# Side chains along a minibinder's interface with an ATPase domain

A proline near the target's C-terminus marked one end of the binding site, which ran along an exposed strand edge and the helix beside it. The target was a histidine kinase/HSP90-like ATPase domain-containing protein from Actinomycetota.

Target sequence: MTGADQQDTITLRLPPSRAFADLSRVGLAALLRIHRIDPGDIGDLATSVHEIAREMTGGGSEVVVEFRITDTEIVVDLTGDGRTIRISSPRA

Starting minibinder, 68 residues: EVYEIFQDIKKNFPHIEALPFVLIYKDGEDGKIYRYLNITAKGITEKDKEEIRKLMKEKYDVVDVKFN

Co-folded model of the target and the binder:
Amino acid sequence: MTGADQQDTITLRLPPSRAFADLSRVGLAALLRIHRIDPGDIGDLATSVHEIAREMTGGGSEVVVEFRITDTEIVVDLTGDGRTIRISSPRA
Amino acid sequence: EVYEIFQDIKKNFPHIEALPFVLIYKDGEDGKIYRYLNITAKGITEKDKEEIRKLMKEKYDVVDVKFN
């Protein structure tokens, strides 16, 4: 079963270097623009995504970042080194 | 799930001004998923913080709540 029933999905692959962690913030900003979401309406999501991406890319493995948006939530999955961290925020 | 948490906080603590917050799910080494909540809010007291921690742990199994 594929997860293709989400509204929109953006996927990024970050090399295993903290220098690329900021790309997760760029991907989030692109999703917000596509959906016309004011950054002020999502609280600390961008900060949390950036902090976790920096931590994970410092671990020596590629990090796959998947951004999804539904009617009620913005969801970011960061997968690397055999673990996944999910960050979700309600849409205001 | 995070939407329900946001609505519960507005219902039970209508006096605080909470920005939309984040719920973070982390895989534990034991194979369990651990939930963490980061909240930014105005008008929140230390009593409110204690009550929110209890509610989040009891109802949503949130292991820690960070207030900004």

That proline, Pro90, lay against the binder's first helix, while the binder's first strand paired with the backbone of target Arg86 and Ser88. All structures, and all calls on whether binding rose, fell or held, were computed rather than measured.

## The first strand beside target Pro90

The first mutant changed binder phenylalanine 21 to proline, and predicted binding was stronger. This strand position kept its backbone hydrogen bond to target Ser89 and now rested against Pro90, suggesting that the compact ring fitted better. Elsewhere, binder Asn38 gained a hydrogen bond to target Ser48, while binder Val22 left target Ile87. This became the parent sequence, the base for further substitutions.

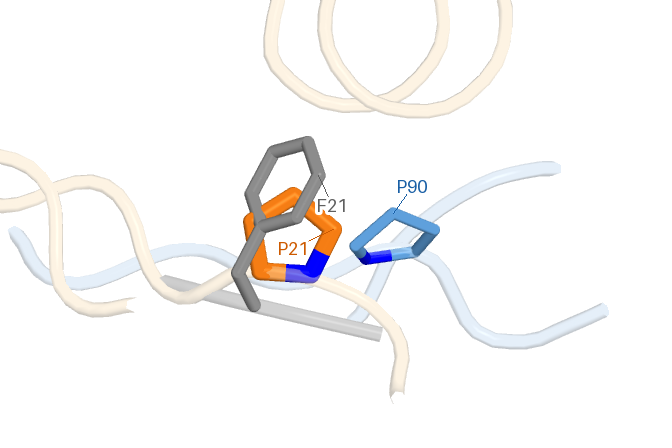
Phenylalanine 21 to proline near target Pro90, with the old side chain gray, the new one orange and target residues blue. Throughout, dashed lines are the polar contacts of just the one model drawn; some don't hold up in repeat predictions, and the text doesn't count them.

## The second strand and the target helix

Changing binder threonine 40 to tyrosine left predicted affinity about the same. Threonine had only grazed target Asp44, whereas the ring lay against Gly43 and Asp44. The added contact brought no evident benefit, so Thr40 stayed.

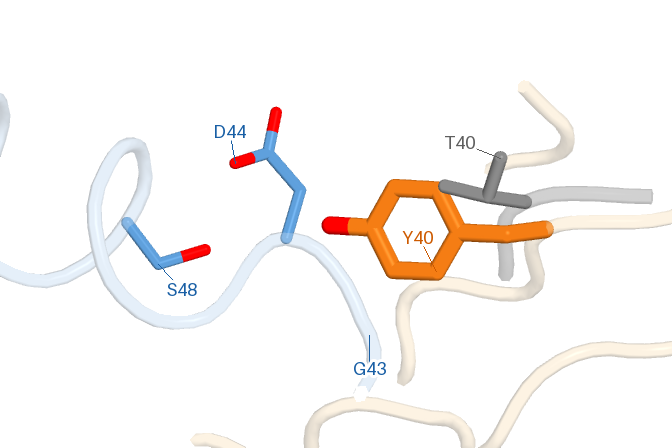
Threonine 40 to tyrosine, with target Gly43, Asp44 and Ser48.

Binder asparagine 38 to leucine was predicted to be harmless and was not kept. Leucine gave up the hydrogen bond to target Ser48 and only brushed Asp44 and Ser48, so that bond probably contributed little.

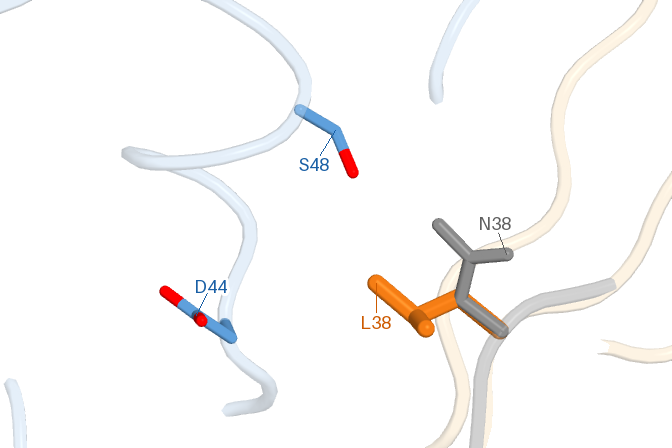
Asparagine 38 to leucine beside target Asp44 and Ser48.

## The first strand and the N-terminal helix

Two binder substitutions together, proline 20 to tyrosine and valine 62 to isoleucine, came out level in the prediction. Pro20 had touched target Asp41, Ile42 and Pro90, of which tyrosine retained only Asp41. Loop position 62 had no lasting target contact either way. Neither change was kept.

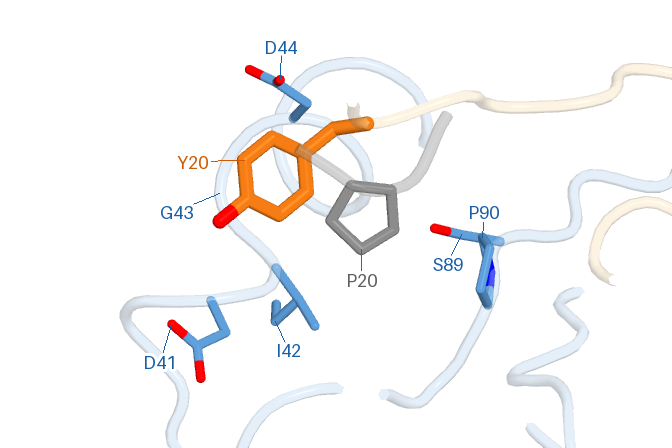
Proline 20 to tyrosine near target Asp41, Ile42 and Pro90.

With binder glutamate 1 to methionine and proline 20 to arginine, predicted affinity rose. Arg20 formed a salt bridge with target Asp41 and hydrogen-bonded to its backbone. Glu1 had hardly reached target Glu73, but now the backbones of binder Met1, Val2 and Tyr3 bonded to it. Adding a positive charge and removing a negative one could each suit these acidic patches, so the credit could not be divided. Both entered the parent sequence.

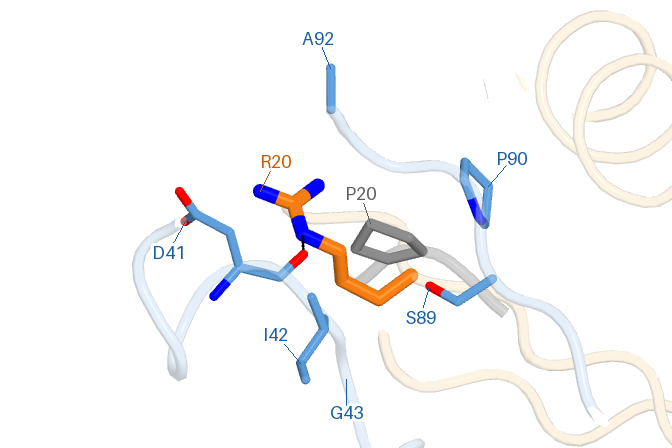
Proline 20 to arginine near target Asp41, Ile42 and Gly43.

Binder isoleucine 24 to methionine made no real difference to predicted binding. The longer side chain reached target Ile52 as well as Ile87, but isoleucine apparently served this hydrophobic patch just as well, and it stayed.

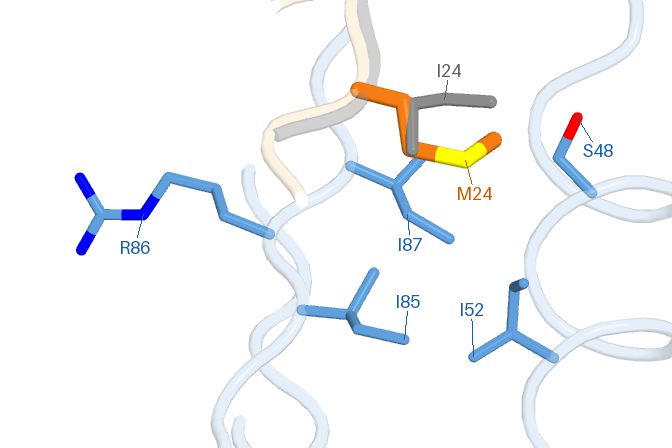
Isoleucine 24 to methionine among target Ile52, Ile85 and Ile87.

In the binder's first helix, phenylalanine 6 to lysine was predicted to boost binding. Lysine preserved the contact with target Pro90 and added a hydrogen bond to the Ala92 backbone, while binder Asn68 gained one to target Asp44. The likely advantage was a hydrocarbon stem that could cover proline while delivering a polar tip. Lys6 was carried forward.

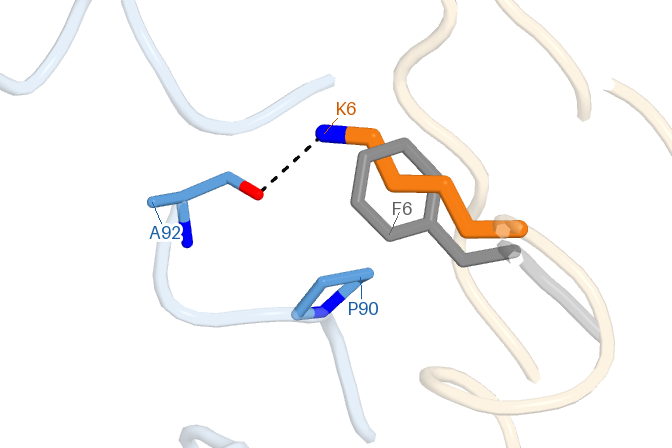
Phenylalanine 6 to lysine with target Pro90 and Ala92.

## Along the paired strands

Predicted affinity held steady when binder proline 21 went to threonine. The contact with target Pro90 gave way to a backbone hydrogen bond to Ser89, which the parent sequence had lost when Met1 and Arg20 arrived. Binder Arg20 also formed a salt bridge with target Asp44. Another small residue thus seemed acceptable, though Pro21 remained.

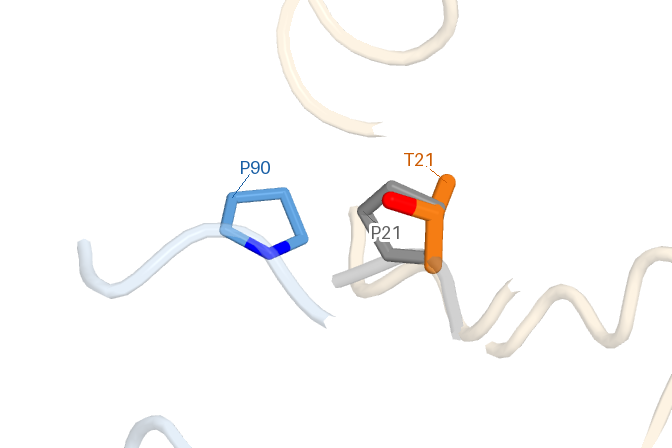
Proline 21 to threonine beside target Pro90.

At the strand's other end, binder aspartate 27 to asparagine was neutral in the prediction and was set aside. Aspartate had skimmed target Arg83 and Thr84, and asparagine skimmed only Thr84, suggesting that the charge did little.

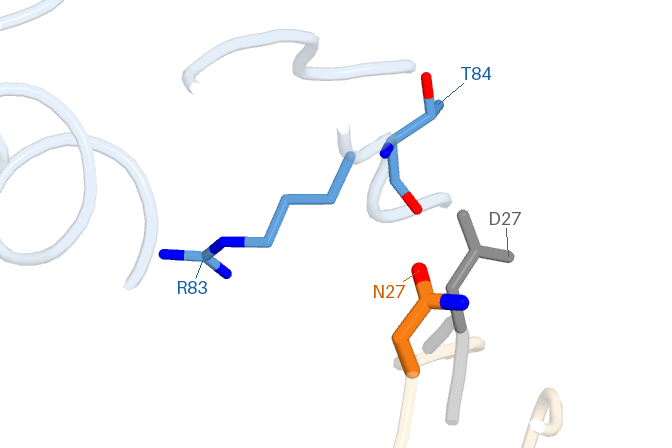
Aspartate 27 to asparagine near target Arg83 and Thr84.

Binder aspartate 27 to tyrosine also left predicted binding unchanged. Tyrosine leaned on target Thr84, and their backbones hydrogen-bonded. The contacts did not explain why this closer fit earned nothing, and Asp27 stayed.

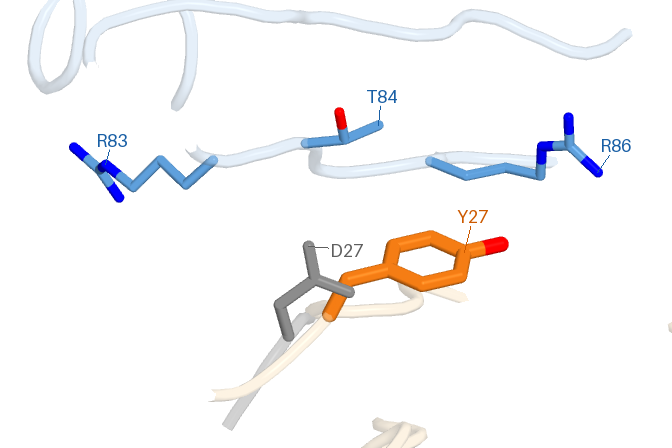
Aspartate 27 to tyrosine with target Arg83, Thr84 and Arg86.

The mutant combining binder tyrosine 25 to glutamate and lysine 26 to arginine came out ahead in the prediction. Position 25 stopped resting against target Arg86 but kept their backbone pairing. Arg26 lay on target Ile85, as lysine had, and added a salt bridge to Glu55, despite approaching the like-charged Arg83. Binder Asp27 also gained a backbone bond with target Thr84. The salt bridge was a plausible contributor, but neither substitution was tested alone. Both joined the parent sequence.

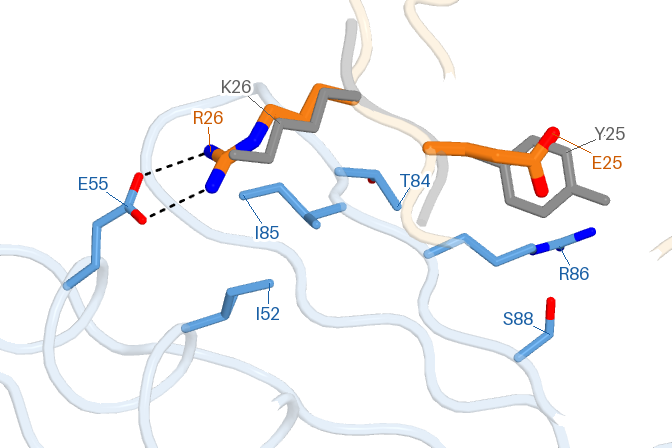
Tyrosine 25 to glutamate and lysine 26 to arginine, with target Glu55, Ile85 and Arg86.

Predicted affinity fell with binder arginine 20 to glutamate plus aspartate 27 to asparagine, and the pair was dropped. Glu20 lost the hydrogen bond to the target Gly40 backbone and put a negative charge against Asp41, while Asn27 lost the backbone pairing with target Thr84. Charge repulsion seemed the likelier cause, since Asn27 had been harmless before, although in a parent sequence lacking that pairing.

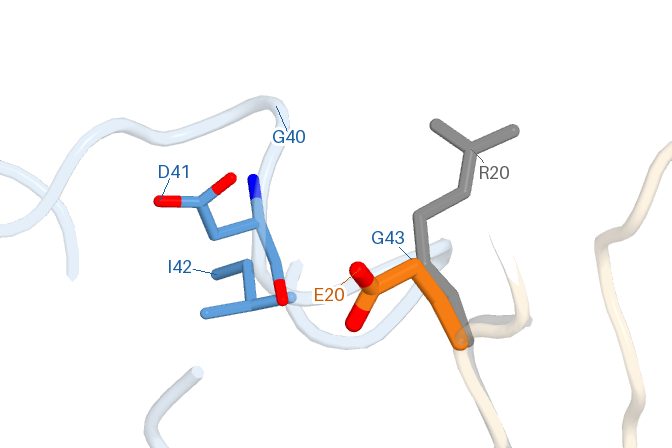
Arginine 20 to glutamate near target Gly40, Asp41 and Gly43.

## The flanks of the interface

In the first helix, binder tyrosine 3 to tryptophan was predicted to be harmless. Both rings sat against target Thr72 and Glu73, with the same backbone hydrogen bond to Glu73. The larger ring found no new partner, and Tyr3 was retained.

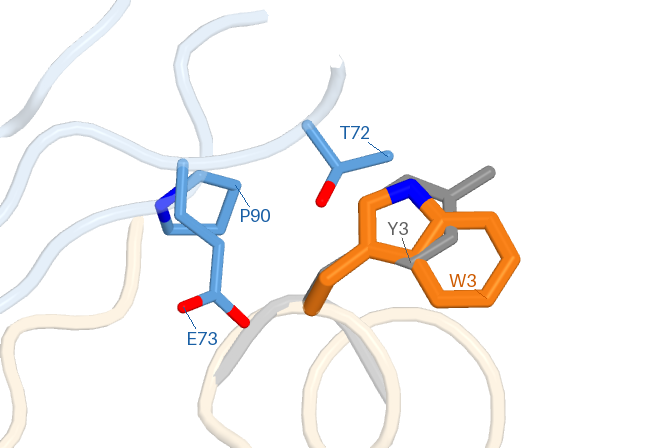
Tyrosine 3 to tryptophan with target Thr72, Glu73 and Pro90.

On the second strand, binder asparagine 38 to threonine tied with the parent sequence in the prediction and was not adopted. It traded a faint contact with target Ser48 for one with Asp44, again suggesting a peripheral position.

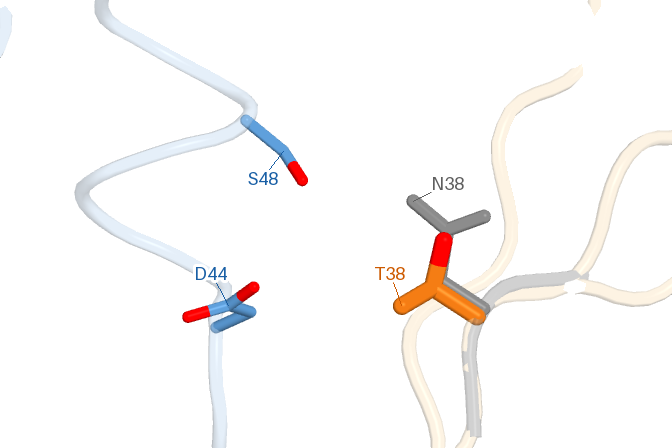
Asparagine 38 to threonine beside target Asp44 and Ser48.

## The first strand and the N-terminus

Together, binder arginine 20 to tyrosine and proline 21 to phenylalanine were predicted to diminish binding. Tyr20 still bonded to the target Gly40 backbone, and Phe21 touched target Pro90 and bonded to Ser89. However, the binder's first three residues lost their backbone bonds to target Glu73. Added bulk may have shifted the binder, or the missing charge may have mattered. Neither substitution was kept.

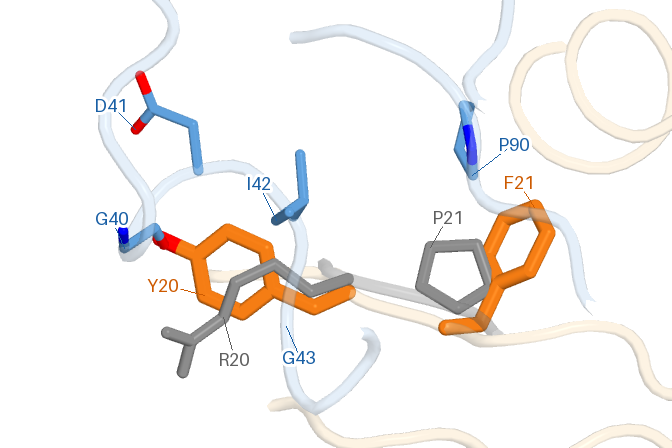
Arginine 20 to tyrosine and proline 21 to phenylalanine, with target Gly40, Asp41 and Pro90.

For binder proline 21 to leucine alone, predicted binding was weaker, so proline stayed. Leucine kept the target Pro90 contact and made the backbone bond to Ser89, but binder Val22 left target Leu45, and binder Asn68 lost its bond to target Asp44. With proline and threonine ranking above leucine and phenylalanine, the position appeared to prefer small residues.

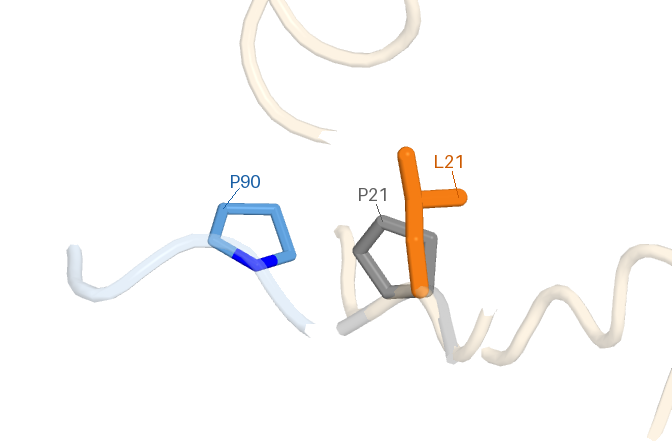
Proline 21 to leucine beside target Pro90.

Binder isoleucine 24 to lysine left predicted affinity where it was and was not carried forward. Lysine touched target Ile52 and Ile85 instead of Ile52 and Ile87, its hydrocarbon stem presumably standing in for isoleucine.

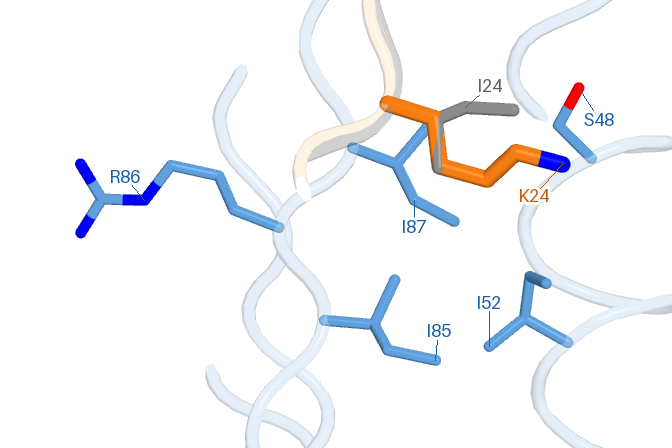
Isoleucine 24 to lysine among target Ile52, Ile85 and Ile87.

Binder methionine 1 to asparagine with aspartate 27 to threonine came out even in the prediction. Asn1 touched target Glu73 without the backbone bond, and Thr27 lost the pairing with target Thr84, so neither bond looked essential. The parent sequence stood.

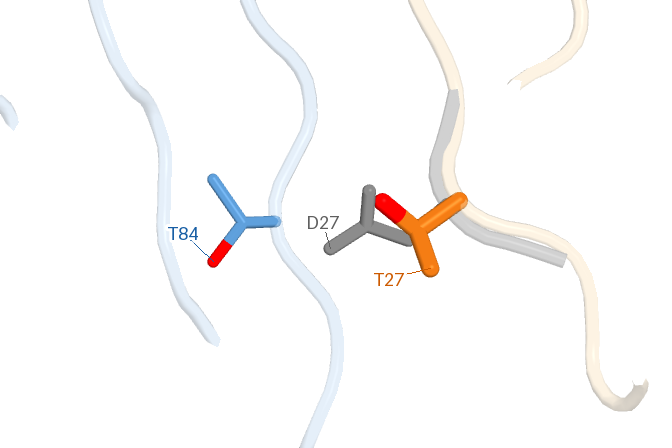
Aspartate 27 to threonine beside target Thr84.

## What this target wants from a binder

The best design carried Met1, Lys6, Arg20, Pro21, Glu25 and Arg26. It came out far ahead of the start in the prediction, with a confidently modelled interface.

Final sequence: MVYEIKQDIKKNFPHIEALRPVLIERDGEDGKIYRYLNITAKGITEKDKEEIRKLMKEKYDVVDVKFN

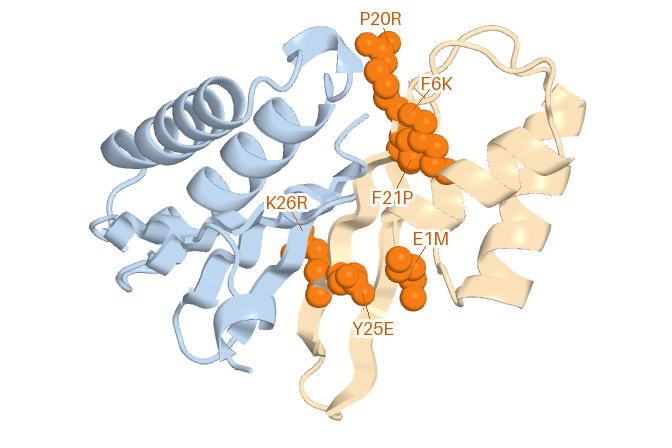
The final complex, with the target pale blue, the binder pale orange and side chains that differ from the start as orange spheres.

The predictions favored a binder strand pairing through positions 23, 25 and 27 with target Ser88, Arg86 and Thr84. Hydrocarbon at binder positions 22 and 24 covered target Leu45, Ile52 and Ile87, with some freedom at 24. The favored combinations placed arginine at 20, by target Asp41, and at 26, by target Glu55. Around target Pro90, the predictions preferred a small residue at binder position 21 and lysine at 6, with the binder's N-terminal backbone meeting target Glu73.

They argued against bulky hydrophobic residues at 21 and, less certainly, a negative charge at 20. Larger rings at binder positions 3, 27 and 40 brought no predicted gain, even where they added contact.